Biochemist: This site on a PqqD family protein from Streptococcaceae mixes exposed isoleucines and aromatic rings with lysines and glutamines. How does a minibinder cover the greasy parts while satisfying their polar neighbours?

The target is: MFNKESKTRLKIIKQDNGAIVFDKDQGIYFQTNEVGVKILELLSKNKNEEDIVSTISDAYSIETDVAKQDVKDFIQSLKKGGI

The starting binder is: SLISIEEAKELIEKVRAVPVERFESVKTNEDLMEVLGFTEEEFSKEILEDLLRIAANEPEFSKRDVNIVIYLLEFPDGDISGKELPKKFRALQ

Predicted complex (target, then binder):
């Protein structure tokens, strides 16, 4: 789903506790928090969902099942935005 | 490096004041700066990104303001051509 082509389409402008993410093709933007920025970075490195969940769980001390749902929800929101 | 909310309002007002047709003649970064009345510092990536952060986070600014700044950031990167720029601004109207 998310790949290197999708990464070059997105412009990420970091803020204090997150980022503004701009989709160059659709001309739309969204804001996300620190966790979302980390998920985007891992996706840009071609990490699979399992590795992303593991990384997020460890980095933010989040229970694995909760991290799994958070990652799924984030990726699903990207899909709904056509990202 | 960073600008105030009032400076951000002034910069966005400068862009909004330009008749969309004026963007049709823009081919270079220098053309765009002249049309907007921006200095080289004001048109820098650092200042435009700060403007974006302010417009996205402060209640005085609309989503339309944010899109304006995004287009200003895209033009120097080559993500929007000079021919596309009037279409983008027209769509915001």
């Amino acid at each position: 789903m998310f790949n290197k082509e999708s990464k070059t389409r997105l412009k990420i402008i970091k803020q204090d506790n997150g980022a503004i993410v701009f989709d160059k093709d659709q001309g739309i933007y969204f804001q996300t928090n620190e966790v979302g920025v980390k998920i985007l970075e891992l996706l840009s490195k071609n990490k699979n969902e399992e590795d992303i969940v593991s990384t997020i769980s460890d980095a933010y001390s989040i229970e694995t099942d909760v991290a799994k749902q958070d990652v799924k929800d984030f990726i699903q929101s990207l899909k709904k935005g056509g990202i | 490096s960073l600008i105030s909310i009032e400076e951000a309002k002034e910069l966005i007002e400068k862009v909004r004041a330009v008749p969309v047709e004026r963007f049709e003649s823009v081919k270079t970064n220098e053309d765009l700066m002249e049309v907007l009345g921006f200095t080289e510092e004001e048109f820098s990536k650092e200042i435009l990104e700060d403007l974006l952060r302010i417009a996205a986070n402060e209640p005085e600014f609309s989503k339309r303001d944010v899109n304006i700044v995004i287009y200003l950031l895209e033009f120097p990167d080559g993500d929007i051509s000079g021919k596309e720029l009037p279409k983008k601004f027209r769509a915001l109207q």

Structural biologist: It lays its fourth and fifth helices across the target's strands. Every structure and change in binding here comes from computation rather than measurement.

Biochemist: Take the binder's Glu74 to His, in helix 5.

Structural biologist: Glu74 rests against the target's Phe22. The mutant is a poorer predicted binder, with no reliable placement on the target. An acid may suit the nearby target lysines better than histidine does.

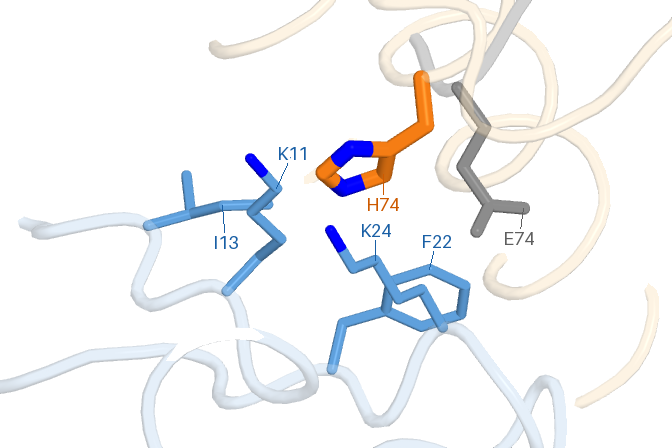
Glu74 to His, with the old side chain gray, the new one orange, and target Lys11, Ile13, Phe22 and Lys24 blue. These views use one predicted model apiece and draw its polar contacts as dashes; some don't hold up in repeat predictions, and the text doesn't count them.

Biochemist: What about Lys63 to Ile with Ile70 to Arg?

Structural biologist: In helix 5, Lys63 grazes target Tyr29, while Ile70 lies against Phe22 and Tyr29. The modelled interface deteriorates, and no dependable arrangement emerges. Burying a charge could be costly, but the two substitutions cannot be separated.

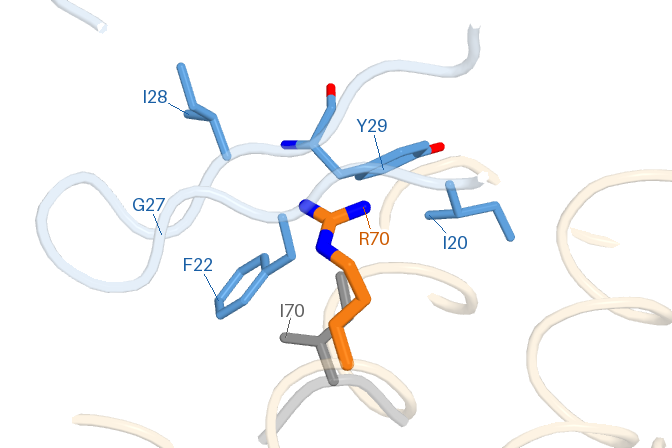
Ile70 to Arg, overlaid on the earlier pose, near target Ile20, Phe22 and Tyr29.

Biochemist: And Asp79 to Leu?

Structural biologist: This loop aspartate forms a salt bridge with target Lys24. By the model, the mutant is less likely to bind, and its position is uncertain. Leucine's inability to pair with lysine is a plausible cause.

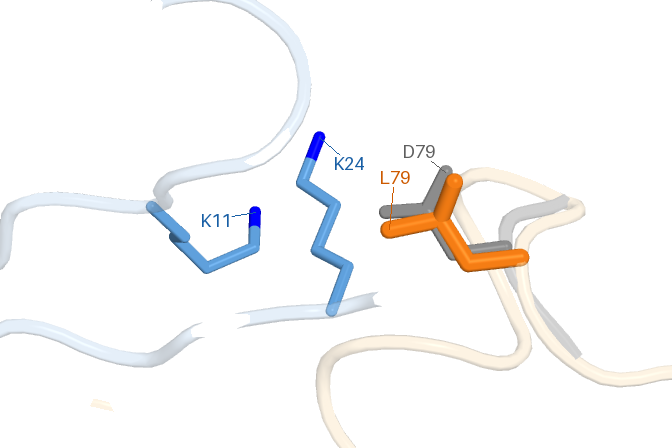
Asp79 to Leu, overlaid on the earlier pose, with target Lys11 and Lys24.

Biochemist: What does Lys63 to Met do?

Structural biologist: Lys63 only brushes target Tyr29. The modelled interaction gets weaker, leaving no convincing docking. So light a contact does not explain that.

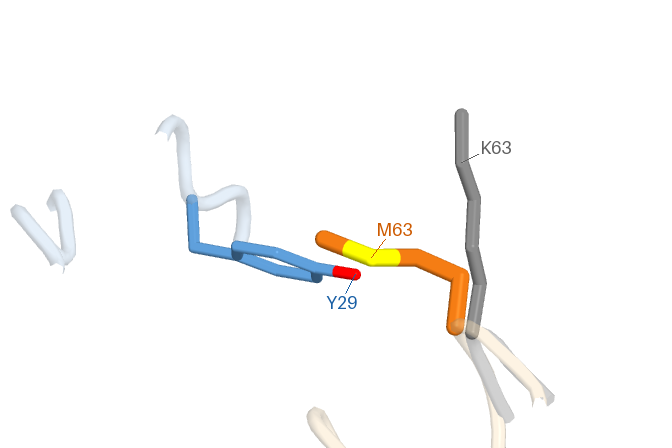
Lys63 to Met, overlaid on the earlier pose, beside target Tyr29.

Biochemist: And Leu52 to Ala, in helix 4?

Structural biologist: Leu52 presses on target Ile13 and Ile20. This mutant is a far better predicted binder and becomes the best design so far. Alanine hardly reaches either isoleucine, but hydrogen bonds appear from binder to target: Arg53 to the Lys14 backbone, Asn57 to Gln15, and Asn67 to the Gly27 backbone. Leucine's shape may have kept the helices from settling.

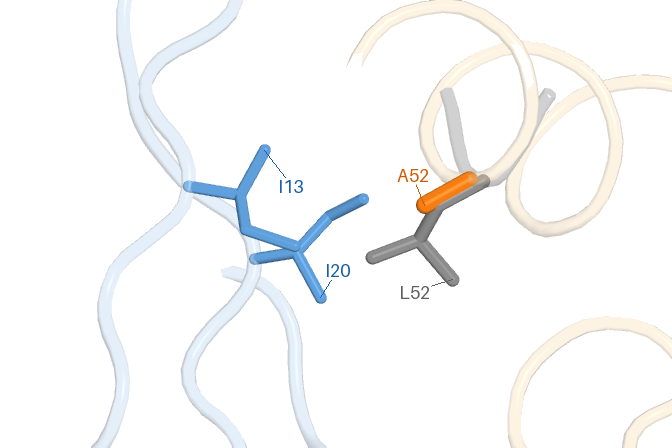
Leu52 to Ala, with target Ile13 and Ile20.

Biochemist: With Ala52 kept, what about Tyr71 to Phe plus Asp79 to Leu?

Structural biologist: Tyr71, in helix 5, touches target Phe22, and Asp79 pairs with Lys24. The modelled interface deteriorates. Neither replacement holds a steady contact, although binder Glu49 now pairs with target Lys11, and Ala52 and Val66 reach Phe22. Either loss could be responsible.

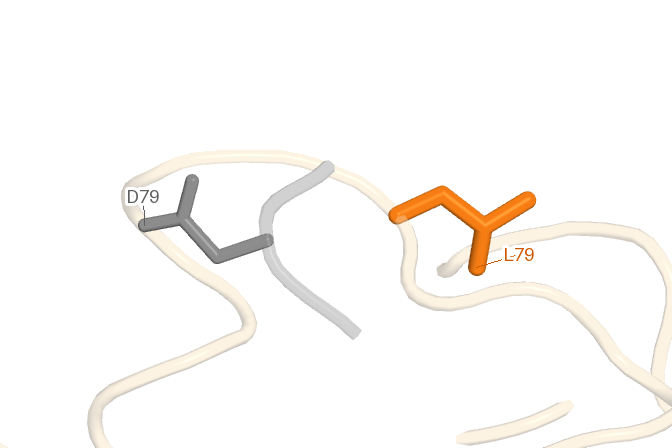
Asp79 to Leu, with the old binder overlaid on the new pose.

Biochemist: How does Arg53 to Met fare?

Structural biologist: From helix 4, Arg53 lies along target Ile13 and Gln15 and hydrogen-bonds to the Lys14 backbone. The modelled interaction gets much weaker. Methionine touches Gln15 and Ile20, but the backbone bond disappears, as does binder Asn57's bond to Gln15. Nonpolar contact apparently cannot replace them.

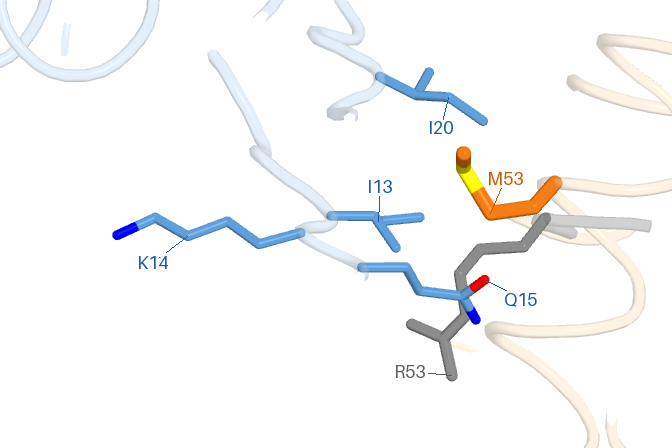
Arg53 to Met, with target Ile13, Lys14, Gln15 and Ile20.

Biochemist: And Asp79 to Ala?

Structural biologist: Asp79 still pairs with target Lys24. The mutant is a poorer predicted binder. Alanine makes no lasting contact, while binder Glu74 picks up salt bridges to Lys11 and Lys24. As with leucine, the loop's missing charge probably matters.

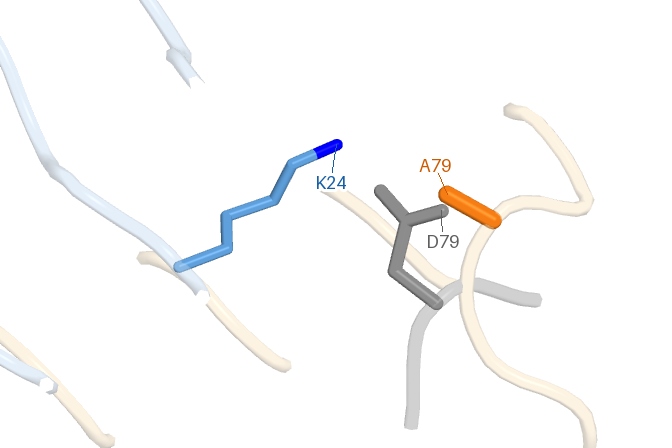
Asp79 to Ala, with target Lys24.

Biochemist: What happens with Ala52 to Ile?

Structural biologist: Ala52 just skims target Ile13 and Ile20. The modelled interface improves, so Ile52 is carried forward. It sits against Ile13, and binder Asp79 gains a salt bridge to Lys11, though Asn57 loses its bond to target Gln31 and Leu73 leaves Lys11. Isoleucine is as large as leucine, so shape seems to count more than size.

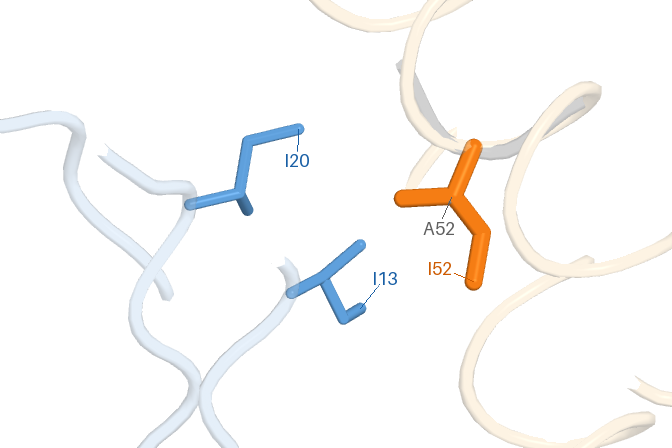
Ala52 to Ile, with target Ile13 and Ile20.

Biochemist: And Ile52 to Leu together with Tyr71 to His?

Structural biologist: Ile52 meets target Ile13, and Tyr71 meets Phe22. This mutant is less likely to bind, by the model. Leucine touches Ile13, Ile20 and Phe22, histidine finds no stable partner, and binder Asn67 loses its bond to target Gly27. That fits leucine being awkward here, but histidine may share the blame.

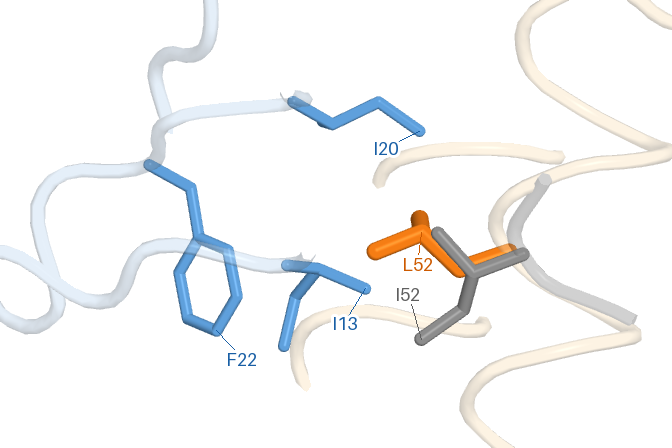
Ile52 to Leu, with target Ile13, Ile20 and Phe22.

Biochemist: What about Glu49 to Ser with Tyr71 to Phe?

Structural biologist: Glu49, in helix 4, leans on target Ile13, and Tyr71 on Phe22. The result is a far poorer predicted binder that cannot be placed with confidence. Losing the acid, the tyrosine hydroxyl or both could account for it.

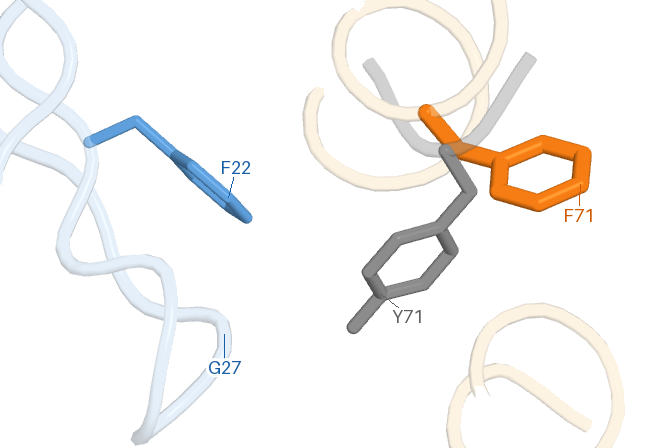
Tyr71 to Phe, with target Phe22 and Gly27.

Biochemist: And Ala56 to Lys?

Structural biologist: Ala56, in helix 4, nestles against target Ile20, and its backbone hydrogen-bonds to Gln31. The modelled interface deteriorates sharply, with no trustworthy pose. There is probably little room for a long, charged side chain against that hydrophobic surface.

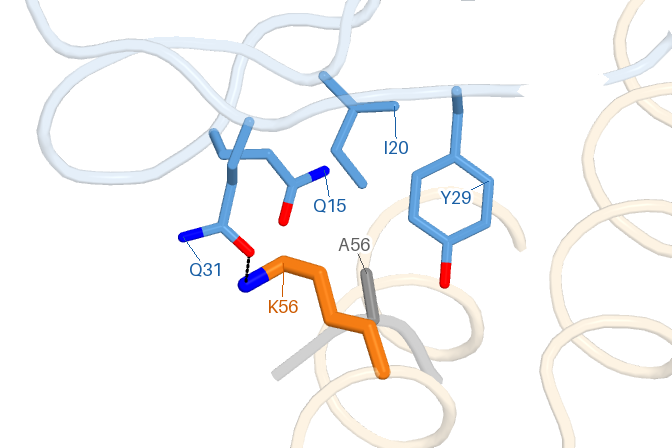
Ala56 to Lys, with target Gln15, Ile20, Tyr29 and Gln31.

Biochemist: How about Asn67 to Met with Asp77 to Glu?

Structural biologist: Both are in helix 5, where Asn67 bonds to the target's Gly27 backbone and Asp77 pairs with Lys11. The modelled interaction gets stronger, making this the best design so far. Met67 covers target Phe22, Gly27 and Tyr29. Glu77 keeps the salt bridge, touches target Phe2 and Asn3, and makes a backbone-to-backbone hydrogen bond with Glu5. Binder Phe43, Lys45 and Leu48 also gather around Phe2, while Asp79 releases Lys11. The broader hydrophobic contact probably helps, though neither substitution can be credited alone.

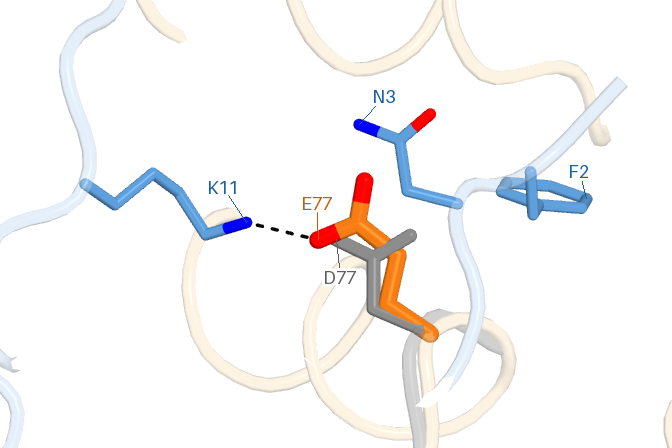
Asp77 to Glu, with the old binder overlaid on the new pose, near target Phe2, Asn3 and Lys11.

Biochemist: Keeping those, what does Ala56 to Ser do?

Structural biologist: Ala56 still abuts target Ile20. By the model, the mutant is far less likely to bind. Serine hydrogen-bonds to Gln15, but the binder shifts, and its Phe43, Lys45 and Leu48 lose target Phe2. Together with the lysine result, this suggests a position suited to something both small and nonpolar.

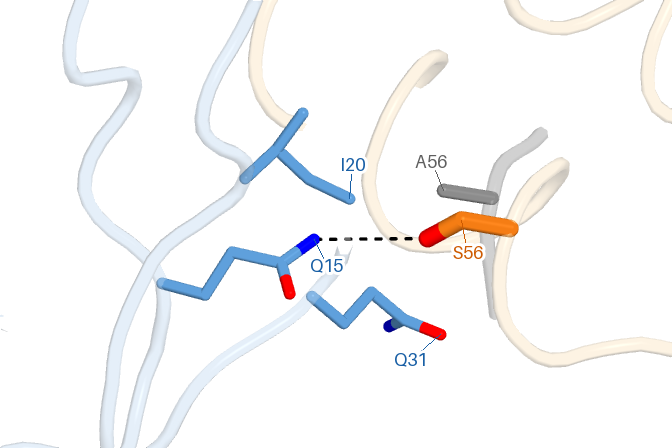
Ala56 to Ser, with target Gln15, Ile20 and Gln31.

Biochemist: And Glu49 to Gln?

Structural biologist: Glu49 lies against target Ile13. The modelled interaction gets much weaker. Glutamine keeps that contact, yet the binder moves and the same contacts with target Phe2 vanish. The charge may help orient the binder, but the local contacts do not show how.

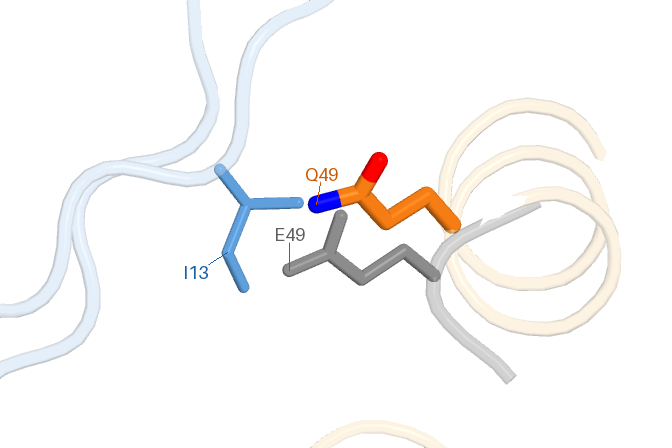
Glu49 to Gln, with target Ile13.

Biochemist: What about Arg53 to Glu?

Structural biologist: Arg53 spans target Ile13 and Gln15 and bonds to the Lys14 backbone. The mutant is a poorer predicted binder. Glutamate touches Gln15 and bonds to the backbone of target Asp16, close to that residue's negative charge. Binder Ala56 loses Ile20, and Asn57 loses its Gln15 bond. Repulsion and these losses probably outweigh the new bond.

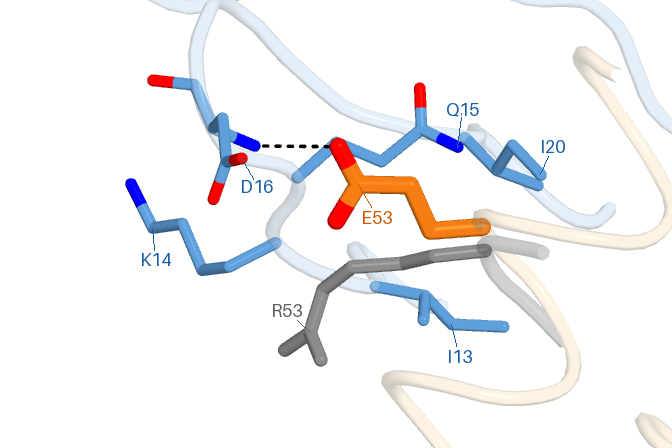
Arg53 to Glu, with target Ile13, Lys14, Gln15 and Asp16.

Biochemist: Which design ranks highest overall?

Structural biologist: The one carrying Ile52, Met67 and Glu77, a far better predicted binder than the start, with a confidently modelled interface.

Its sequence is: SLISIEEAKELIEKVRAVPVERFESVKTNEDLMEVLGFTEEEFSKEILEDLIRIAANEPEFSKRDVMIVIYLLEFPEGDISGKELPKKFRALQ

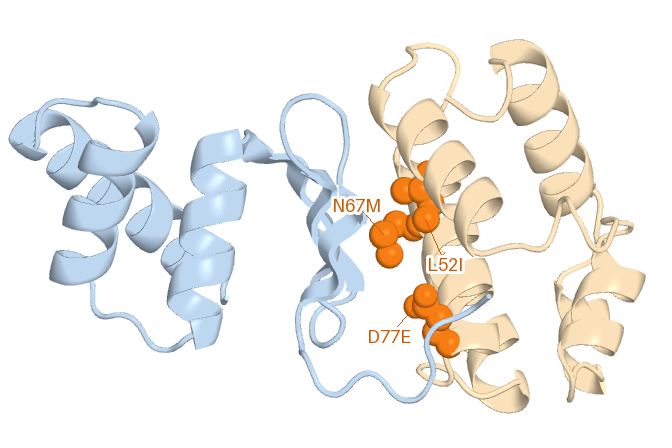
The whole final complex, with the target pale blue, the binder pale orange, and side chains that differ from the start as orange spheres.

Biochemist: So what does this target want from a binder?

Structural biologist: The predictions favor a closely fitted hydrophobic centre. Binder Ile52 and a small, nonpolar Ala56 cover target Ile13 and Ile20, while Val66, Met67, Ile70 and Tyr71 cover the Phe22 and Tyr29 patch. Binder Phe43, Lys45 and Leu48 extend the interface to target Phe2, contacts that arrive with the Met67 and Glu77 pair.

Around that centre, they favor binder acids at 74, 77 and 79 facing target Lys11 and Lys24, glutamate at 49, and hydrogen bonds from Arg53 to the target's Lys14 backbone and from Asn57 to Gln15. They argue against leucine at 52, larger or polar residues at 56, methionine at 63, replacing Arg53 with methionine or an acid, and removing the charge at 49, 74 or 79. An extra contact seems worth little if it unseats the rest of the interface.